The target is a DNA primase from Bacillota, possibly a single domain of it.

Target sequence: MKHTQAAEIIDNFESTFADKRPIPETLELIWLKKAVSRFSVELKPLVFDEEILEFDTELSPYEIDILAEFMKQLYQERQVSFINKHMSVETKDISIDKYNGGKKAVKAELDYITNKTNDMINKQKALSQV

Starting nanobody, numbered sequentially like the target: QVQLQESGGGLEQPGGSLRLSCATSGVTDNIEVTGWYRQAPGKQRELVATFRFPGLTLYADFVEGRFTISRDNAKNTVYLQMNGLRPEDTAVYYCHADRTDYETDIEYSYWGQGTQVTVSS

In silico complex, binder last:
Amino acid sequence: MKHTQAAEIIDNFESTFADKRPIPETLELIWLKKAVSRFSVELKPLVFDEEILEFDTELSPYEIDILAEFMKQLYQERQVSFINKHMSVETKDISIDKYNGGKKAVKAELDYITNKTNDMINKQKALSQV
Amino acid sequence: QVQLQESGGGLEQPGGSLRLSCATSGVTDNIEVTGWYRQAPGKQRELVATFRFPGLTLYADFVEGRFTISRDNAKNTVYLQMNGLRPEDTAVYYCHADRTDYETDIEYSYWGQGTQVTVSS
Repeated sequence: MKHTQAAEIIDNFESTFADKRPIPETLELIWLKKAVSRFSVELKPLVFDEEILEFDTELSPYEIDILAEFMKQLYQERQVSFINKHMSVETKDISIDKYNGGKKAVKAELDYITNKTNDMINKQKALSQV
Repeated sequence: QVQLQESGGGLEQPGGSLRLSCATSGVTDNIEVTGWYRQAPGKQRELVATFRFPGLTLYADFVEGRFTISRDNAKNTVYLQMNGLRPEDTAVYYCHADRTDYETDIEYSYWGQGTQVTVSS
């Protein structure tokens, strides 16, 4: 039986960026573990072995996509948090960031990702309910 | 512990250029945010530019495209290229970094000792 590897989800997550981003591997692993926990609460329990970085079974492509999208949501939440942290002084309305655009664009992207993850969860739940 | 050391300040004429450097040493893993602040005498410290990953950079409105923040990951060094300098840019410039403990989400802020930039006619 094939066991889905952590790298399969992380590679999927990284592929969603238009360019390579040097995100620390430690942080990506933490986001993966949080995504597994969220998946386990909202959909079905997953067994992930943190020492060998693999699941106890083969995940479907859609399940891998869901986990990767949860990781993308965590990434985007940190970007929004950074903007909010720096909103208090003289930094109104202008961001020079060729990847994300301005402050409103970064927040709108989080809203989009949040809606997308909720839609994916609902679709997966509908498939699981007979 | 994280230690920040600024350099590259000095005296310049209006319209001139300076490049500030901030070398980071000590426990440097998990530093997600680096940036530059400045403080003129009698004023509050204010953001100049800040950077989180190669994906999100913020500049203060007064920068007006004149300054650029950049990073050399191999040297653990962050730069502020300052062009089109004006007398109102006169201040002590401080390097800032946030280190995040990813398991607790606690952020630790670190500041350099500052480097003086003076722009006089």

All structures and effects on binding described here are computed predictions, plausible estimates rather than measurements.

## Mutant 1: T100W

T100W, in CDR3 of the binder, was predicted to impair binding relative to the starting sequence, the initial working design. The threonine had only grazed the target's R78. An indole can lie against an arginine side chain, but this mutant could not be placed reliably on the target, so the cause of the loss remained unclear.

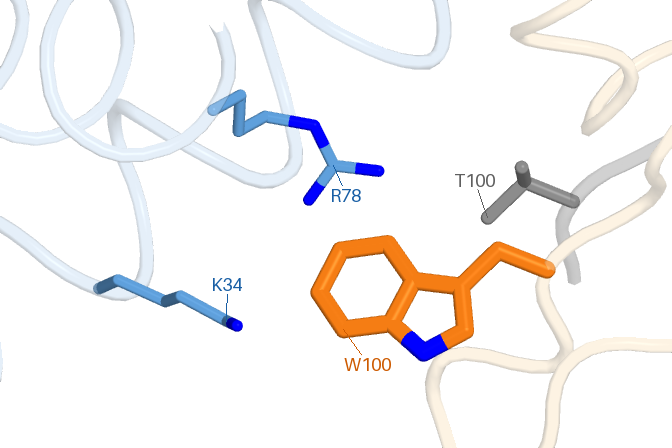
T100W near the target's K34 and R78, with the old side chain in gray, the new one in orange and target residues in blue. In every panel, a dashed line is a polar contact in that particular model; some don't hold up in repeat predictions, and the text doesn't count them.

## Mutant 2: P54W

The CDR2 replacement P54W was computed to be unfavorable. Proline had made marginal contact with R21 in a target loop, and the tryptophan mutant had no dependable binding geometry. The large ring may have been hard to accommodate there, and the working design kept its proline.

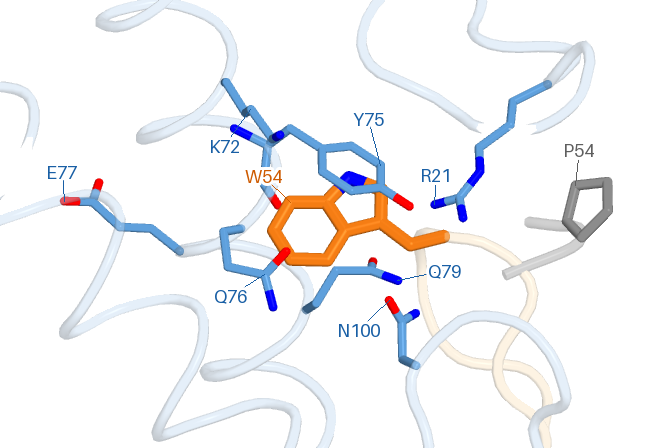
P54W overlaid on the working design's pose, near the target's R21, Y75 and Q79.

## Mutant 3: F51V+L56Y+E107Y

Together, F51V+L56Y+E107Y were predicted to destabilize the complex and were not kept. In the binder's CDR2, F51 had brushed the target's F82, while L56 had rested against Q79, F82 and I83 on the same helix. E107, in CDR3, had formed a salt bridge with the target's K85, which a neutral tyrosine cannot supply. The mutant's pose was uncertain, and this comparison could not separate the three replacements.

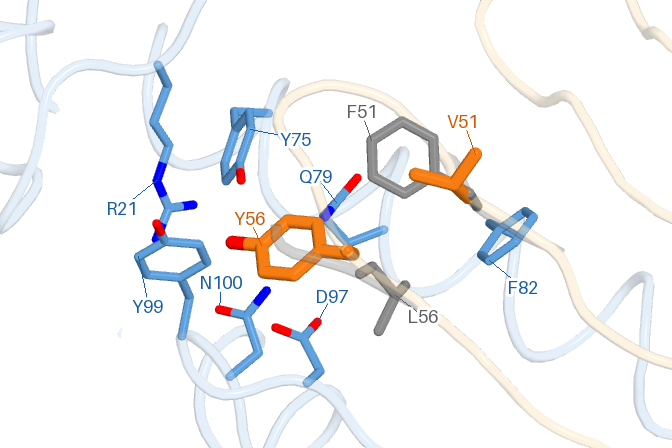
L56Y and F51V superposed on the working design's pose, with the target's R21, Y75, Q79 and F82.

## Mutant 4: D105G

D105G was predicted to impair binding. This CDR3 aspartate had formed a salt bridge with the target's R78, and without it no trustworthy pose emerged. Glycine removes the charge and also loosens the backbone, so either effect could have contributed. The aspartate stayed.

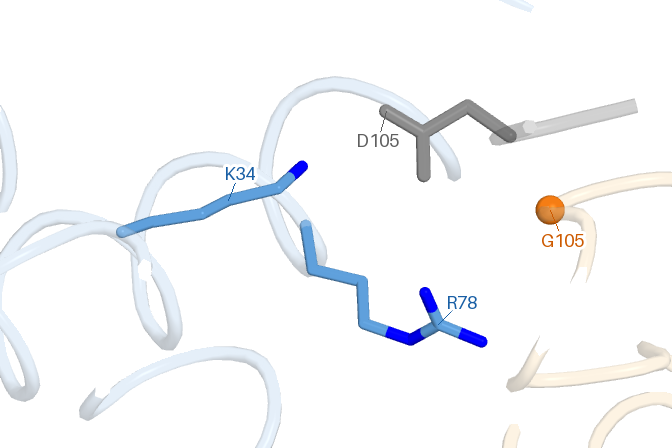
D105G beside the target's K34 and R78.

## Mutant 5: G55V

Predicted binding was essentially unchanged by G55V in CDR2. The glycine backbone had hydrogen-bonded to the target's N100, whereas the valine lay against the target's K20. Elsewhere, binder residues E32 and F53 gained contact with the target's L27, and binder F51 with the target's R21, while binder Y102 lost L27. These gains and losses apparently balanced, and the working design retained glycine.

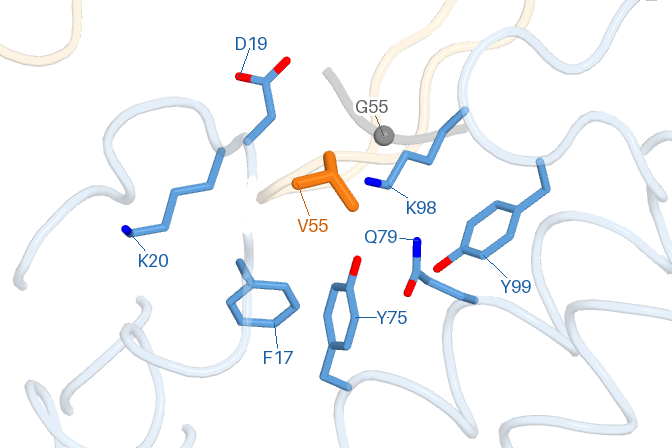
G55V among target residues including D19, K20, K98 and Y99.

## Mutant 6: L56I+Y102R+E107Y

The combination L56I+Y102R+E107Y was computed to be unfavorable and was dropped. The binder's Y102, in CDR3, had covered the target's T26, L27 and I30, a largely nonpolar patch that would seem a poor home for arginine. The mutant also gave up the salt bridge from E107 to the target's K85, and changed the branching of the side chain at binder position 56. With no credible pose, none of these could be singled out.

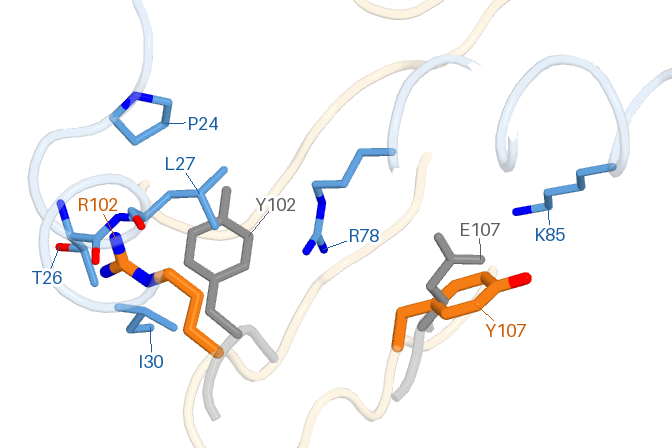
E107Y and Y102R mapped onto the working design's pose, with the target's T26, L27, I30, R78 and K85.

## Mutant 7: E32L+T50V+P54E

E32L+T50V+P54E was predicted to destabilize the complex. The binder's E32, in CDR1, had paired with the target's R78, and T50, in CDR2, had sat against the target's F82 and H86. The replacements removed that ion pair, exchanged the threonine hydroxyl for a methyl group and put a charge where proline had skimmed the target's R21. Losing the salt bridge was one plausible cause, but the mutant's placement was too uncertain to tell, and it was set aside.

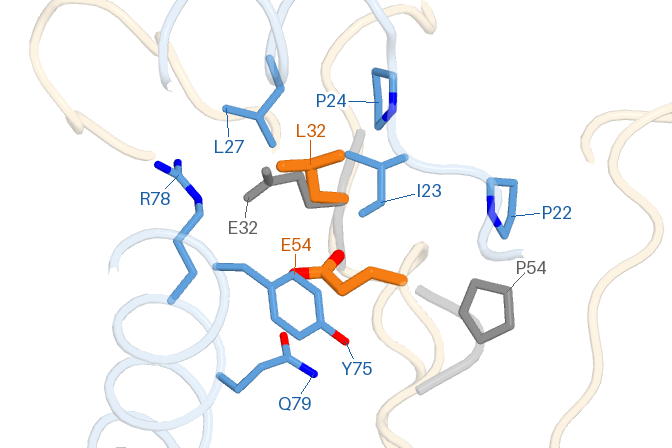
P54E and E32L laid over the working design's pose, near the target's P24, L27, Y75 and R78.

## Mutant 8: L56Y

On its own, L56Y was predicted to impair binding. Leucine had fitted against the target's Q79, F82 and I83, while the tyrosine mutant found no convincing pose. A longer, rigid ring with a polar tip presumably suited this helical surface less well. This replacement might also have accounted for the result of mutant 3, and leucine was retained.

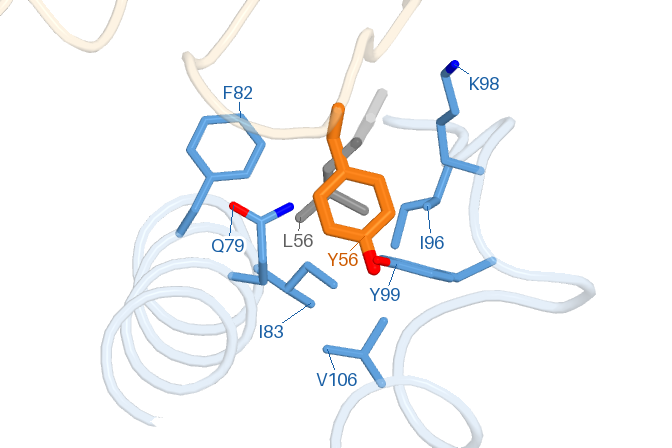
L56Y with the target's Q79, F82, I83 and I96.

## Mutant 9: R52N+P54V+T100W

R52N+P54V+T100W was predicted to stabilize the complex greatly, and it became the working design. The binder's R52 had lain against the target's Q79 and F82, but with its positive charge close to that of R78. Asparagine removed this like-charge pairing, kept the F82 contact and hydrogen-bonded to Q79. The new V54 settled against the target's R21 and Y75, while W100 still only grazed R78. Binder residues L47, in the framework, and F53 also gained contacts with the target's H86 and L27, respectively.

Relief of repulsion and closer packing were both plausible explanations, although neither CDR2 replacement was tested alone. T100W had been computed to be unfavorable by itself, so it was either context-dependent or carried along by its partners.

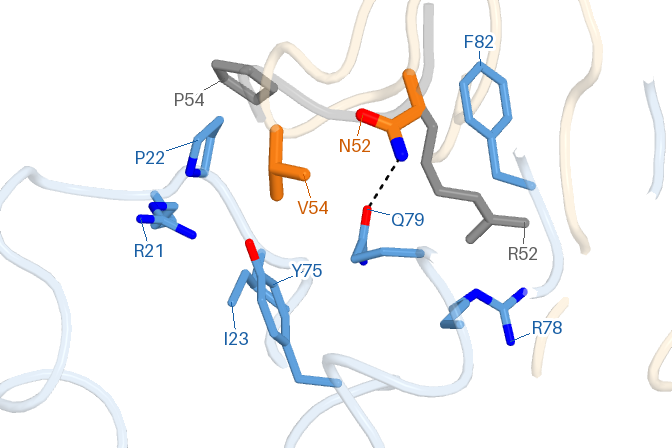
P54V and R52N facing the target's R21, Y75, R78, Q79 and F82.

## Mutant 10: L58I

L58I was computed to be about neutral. In the new working design, this CDR2 leucine touched F82, I83 and H86 on the target helix and I94 and I96 nearby. Isoleucine held on to F82, H86 and I94 but lost I83 and I96. The site appeared to tolerate either aliphatic shape, and leucine remained.

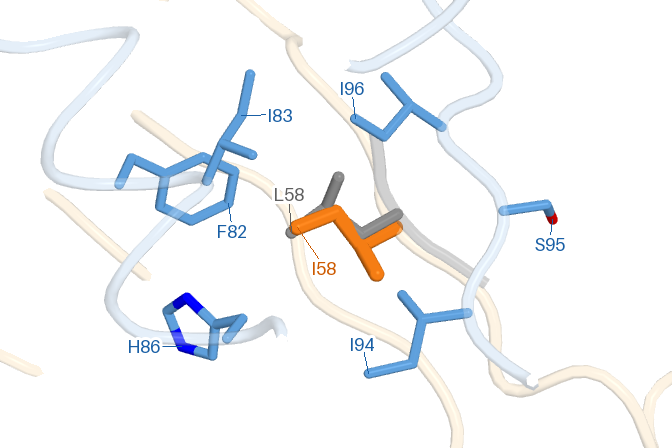
L58I against the target's F82, I83, H86, I94 and I96.

## Mutant 11: N30G+N52L+F53V

N30G+N52L+F53V was predicted to impair binding severely and was discarded. The binder's N30, in CDR1, had been only in slight contact with the target's P24. More was at stake in CDR2, where N52 had hydrogen-bonded to the target's Q79 and F53 had lain against P24, L27 and R78. A leucine side chain cannot make that bond, and valine has far less surface than phenylalanine. Both changes may have mattered, but the mutant gave no reliable structure in which to check.

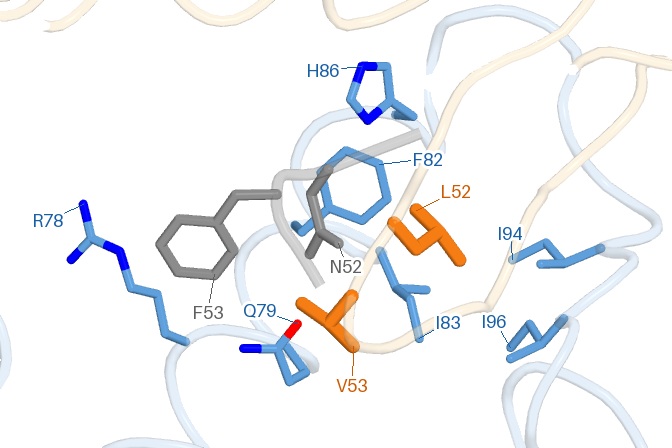
F53V and N52L shown on the working design's pose, with target residues including R78, Q79 and F82.

## Mutant 12: V33Y

V33Y, in CDR1, was predicted to improve binding and was carried into the working design. Valine had reached only the target's F82, whereas tyrosine extended along the helix to K85 and H86 as well. In CDR3, W100 now nestled against the target's L27 and R78, and E103 met I30. The broader packing apparently outweighed two losses: the contact between binder L56 and target Q79, and the salt bridge between binder D98 and target K85.

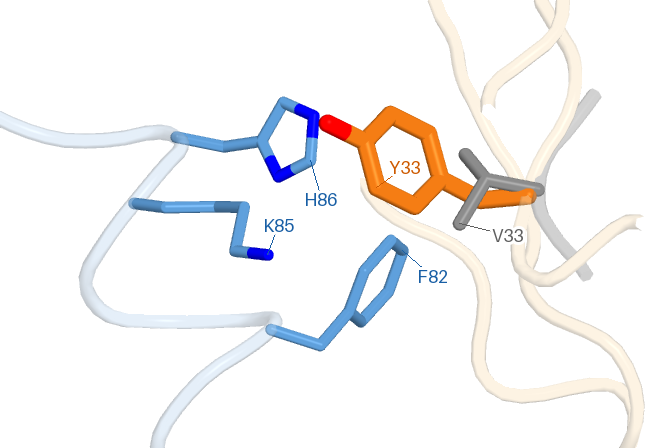
V33Y alongside the target's F82, K85 and H86.

## Mutant 13: F53W

F53W was computed to be unfavorable. Tryptophan kept the phenylalanine's contacts with the target's I23, P24 and L27 and added W31 and Y75. The binder's Y33 also gained a hydrogen bond to the target's K85, and Y102 reached R78. However, binder W100 lost the target's L27 and R78, and Y102 lost I30. The larger ring may have enlarged its own footprint at the expense of CDR3 packing, so phenylalanine stayed.

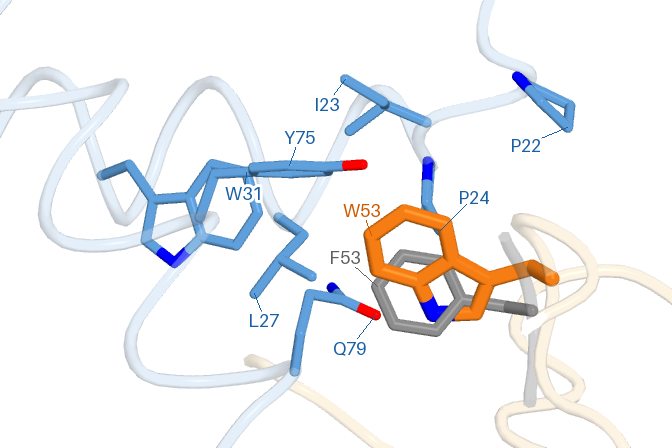
F53W surrounded by the target's I23, P24, L27, W31 and Y75.

## Mutant 14: Y59L

The predicted stability of the complex hardly changed with Y59L. This CDR2 tyrosine had made a backbone-to-backbone hydrogen bond with S95 in a target loop. Leucine made one with the target's K92 instead and leaned against I94. A contact made through the main chain probably demanded little of the side chain, and the replacement was not adopted.

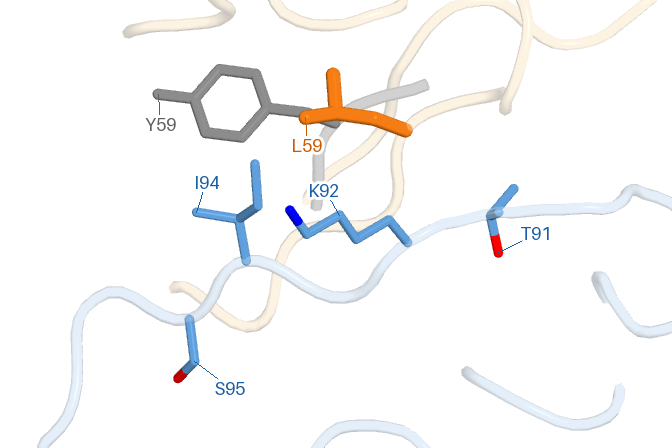
Y59L next to the target's K92, I94 and S95.

## Mutant 15: Y33F

Y33F was predicted to neither improve nor impair binding appreciably. Phenylalanine preserved the contacts with the target's F82, K85 and H86, and the binder's L56 regained Q79. This suggested that the ring, rather than its hydroxyl, supplied the predicted benefit over valine. The working design kept tyrosine.

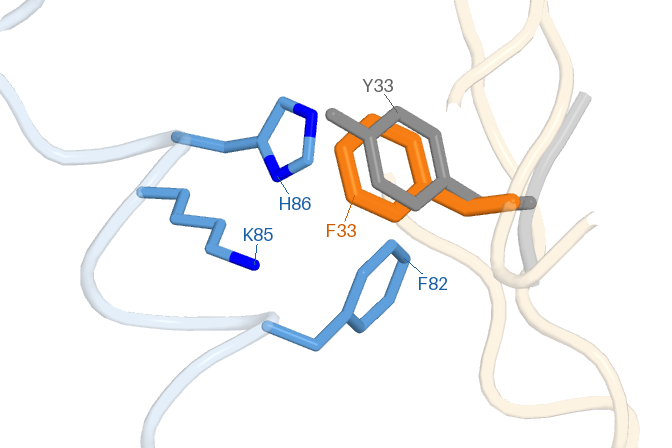
Y33F with the target's F82, K85 and H86.

## Mutant 16: T50S+Y59S+Y102A

Taken together, T50S+Y59S+Y102A were computed to be roughly neutral and were not carried forward. The binder's S50 still touched the target's F82 and H86, and S59 preserved the main-chain bond to S95. Alanine at binder position 102 kept the target's I30 but gave up P24, T26 and L27, while framework residue D61 gained a hydrogen bond to the target's S95. The Y102 ring thus seemed less important than its broad footprint implied, although the other changes could have compensated.

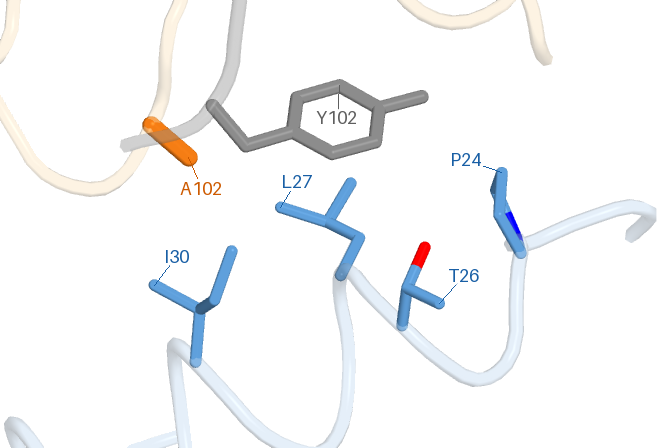
Y102A opposite the target's P24, T26, L27 and I30.

## Mutant 17: Y33N+T50H+Y59S

Y33N+T50H+Y59S was predicted to destabilize the complex strongly, leaving the working design as it was. The binder's Y33 and T50 had both rested on the target's F82 and H86, and Y59 had bonded through its backbone to S95. Asparagine removed the aromatic ring, while histidine added bulk where threonine and serine had fitted. Since Y59S had been tolerated in mutant 16, the other two replacements were the likelier causes, though no pose was secure enough to show how.

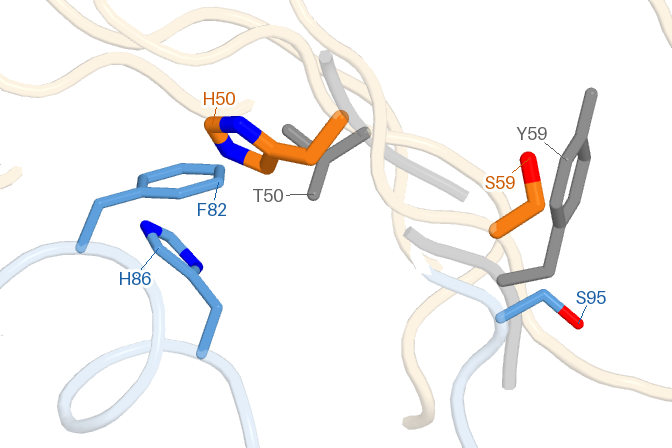
Y59S and T50H with the target's F82, H86 and S95.

## The resulting design

The best design overall was mutant 12, carrying V33Y+R52N+P54V+T100W. It was predicted to bind far better than the starting nanobody, with moderate confidence in the modelled interface.

Final sequence: QVQLQESGGGLEQPGGSLRLSCATSGVTDNIEYTGWYRQAPGKQRELVATFNFVGLTLYADFVEGRFTISRDNAKNTVYLQMNGLRPEDTAVYYCHADRWDYETDIEYSYWGQGTQVTVSS

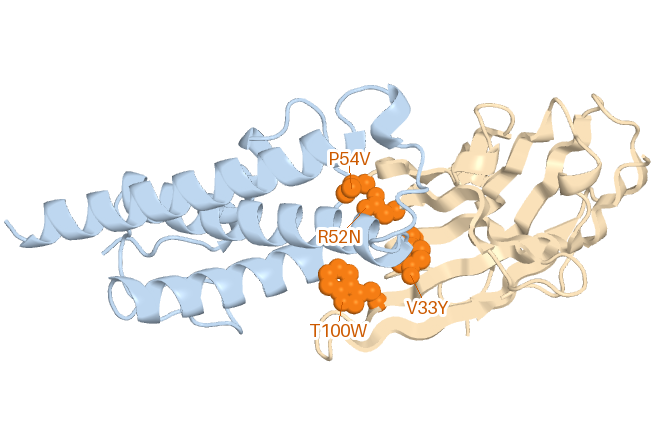
The whole final complex, with the target in pale blue, the binder in pale orange and side chains that differ from the start as orange spheres.

The predictions favored close coverage of the target helix around F82 and H86. On the binder, that meant an aromatic ring at position 33, a small side chain at 50, leucine at 56, and leucine or isoleucine at 58. Near the target's R78 and Q79, the preferred design had a neutral, hydrogen-bonding asparagine at binder position 52, which arrived together with valine at 54 and tryptophan at 100. The target's I23, P24 and L27 were best served by phenylalanine at binder position 53.

The target's positive R78 and K85 were met by the binder's acidic E32, D105 and E107. Every mutant lacking one of these was computed to be less favorable, although only D105 was tested alone. Binder positions 55 and 59, and perhaps 102, looked more permissive.

The predictions argued against tryptophan at binder positions 53 or 54, tyrosine at 56 and, less directly, a positive charge beside the target's R78. Overall, they favored keeping the acidic partners of R78 and K85 and adding aromatic bulk where it extended along the F82 helix without displacing neighboring packing.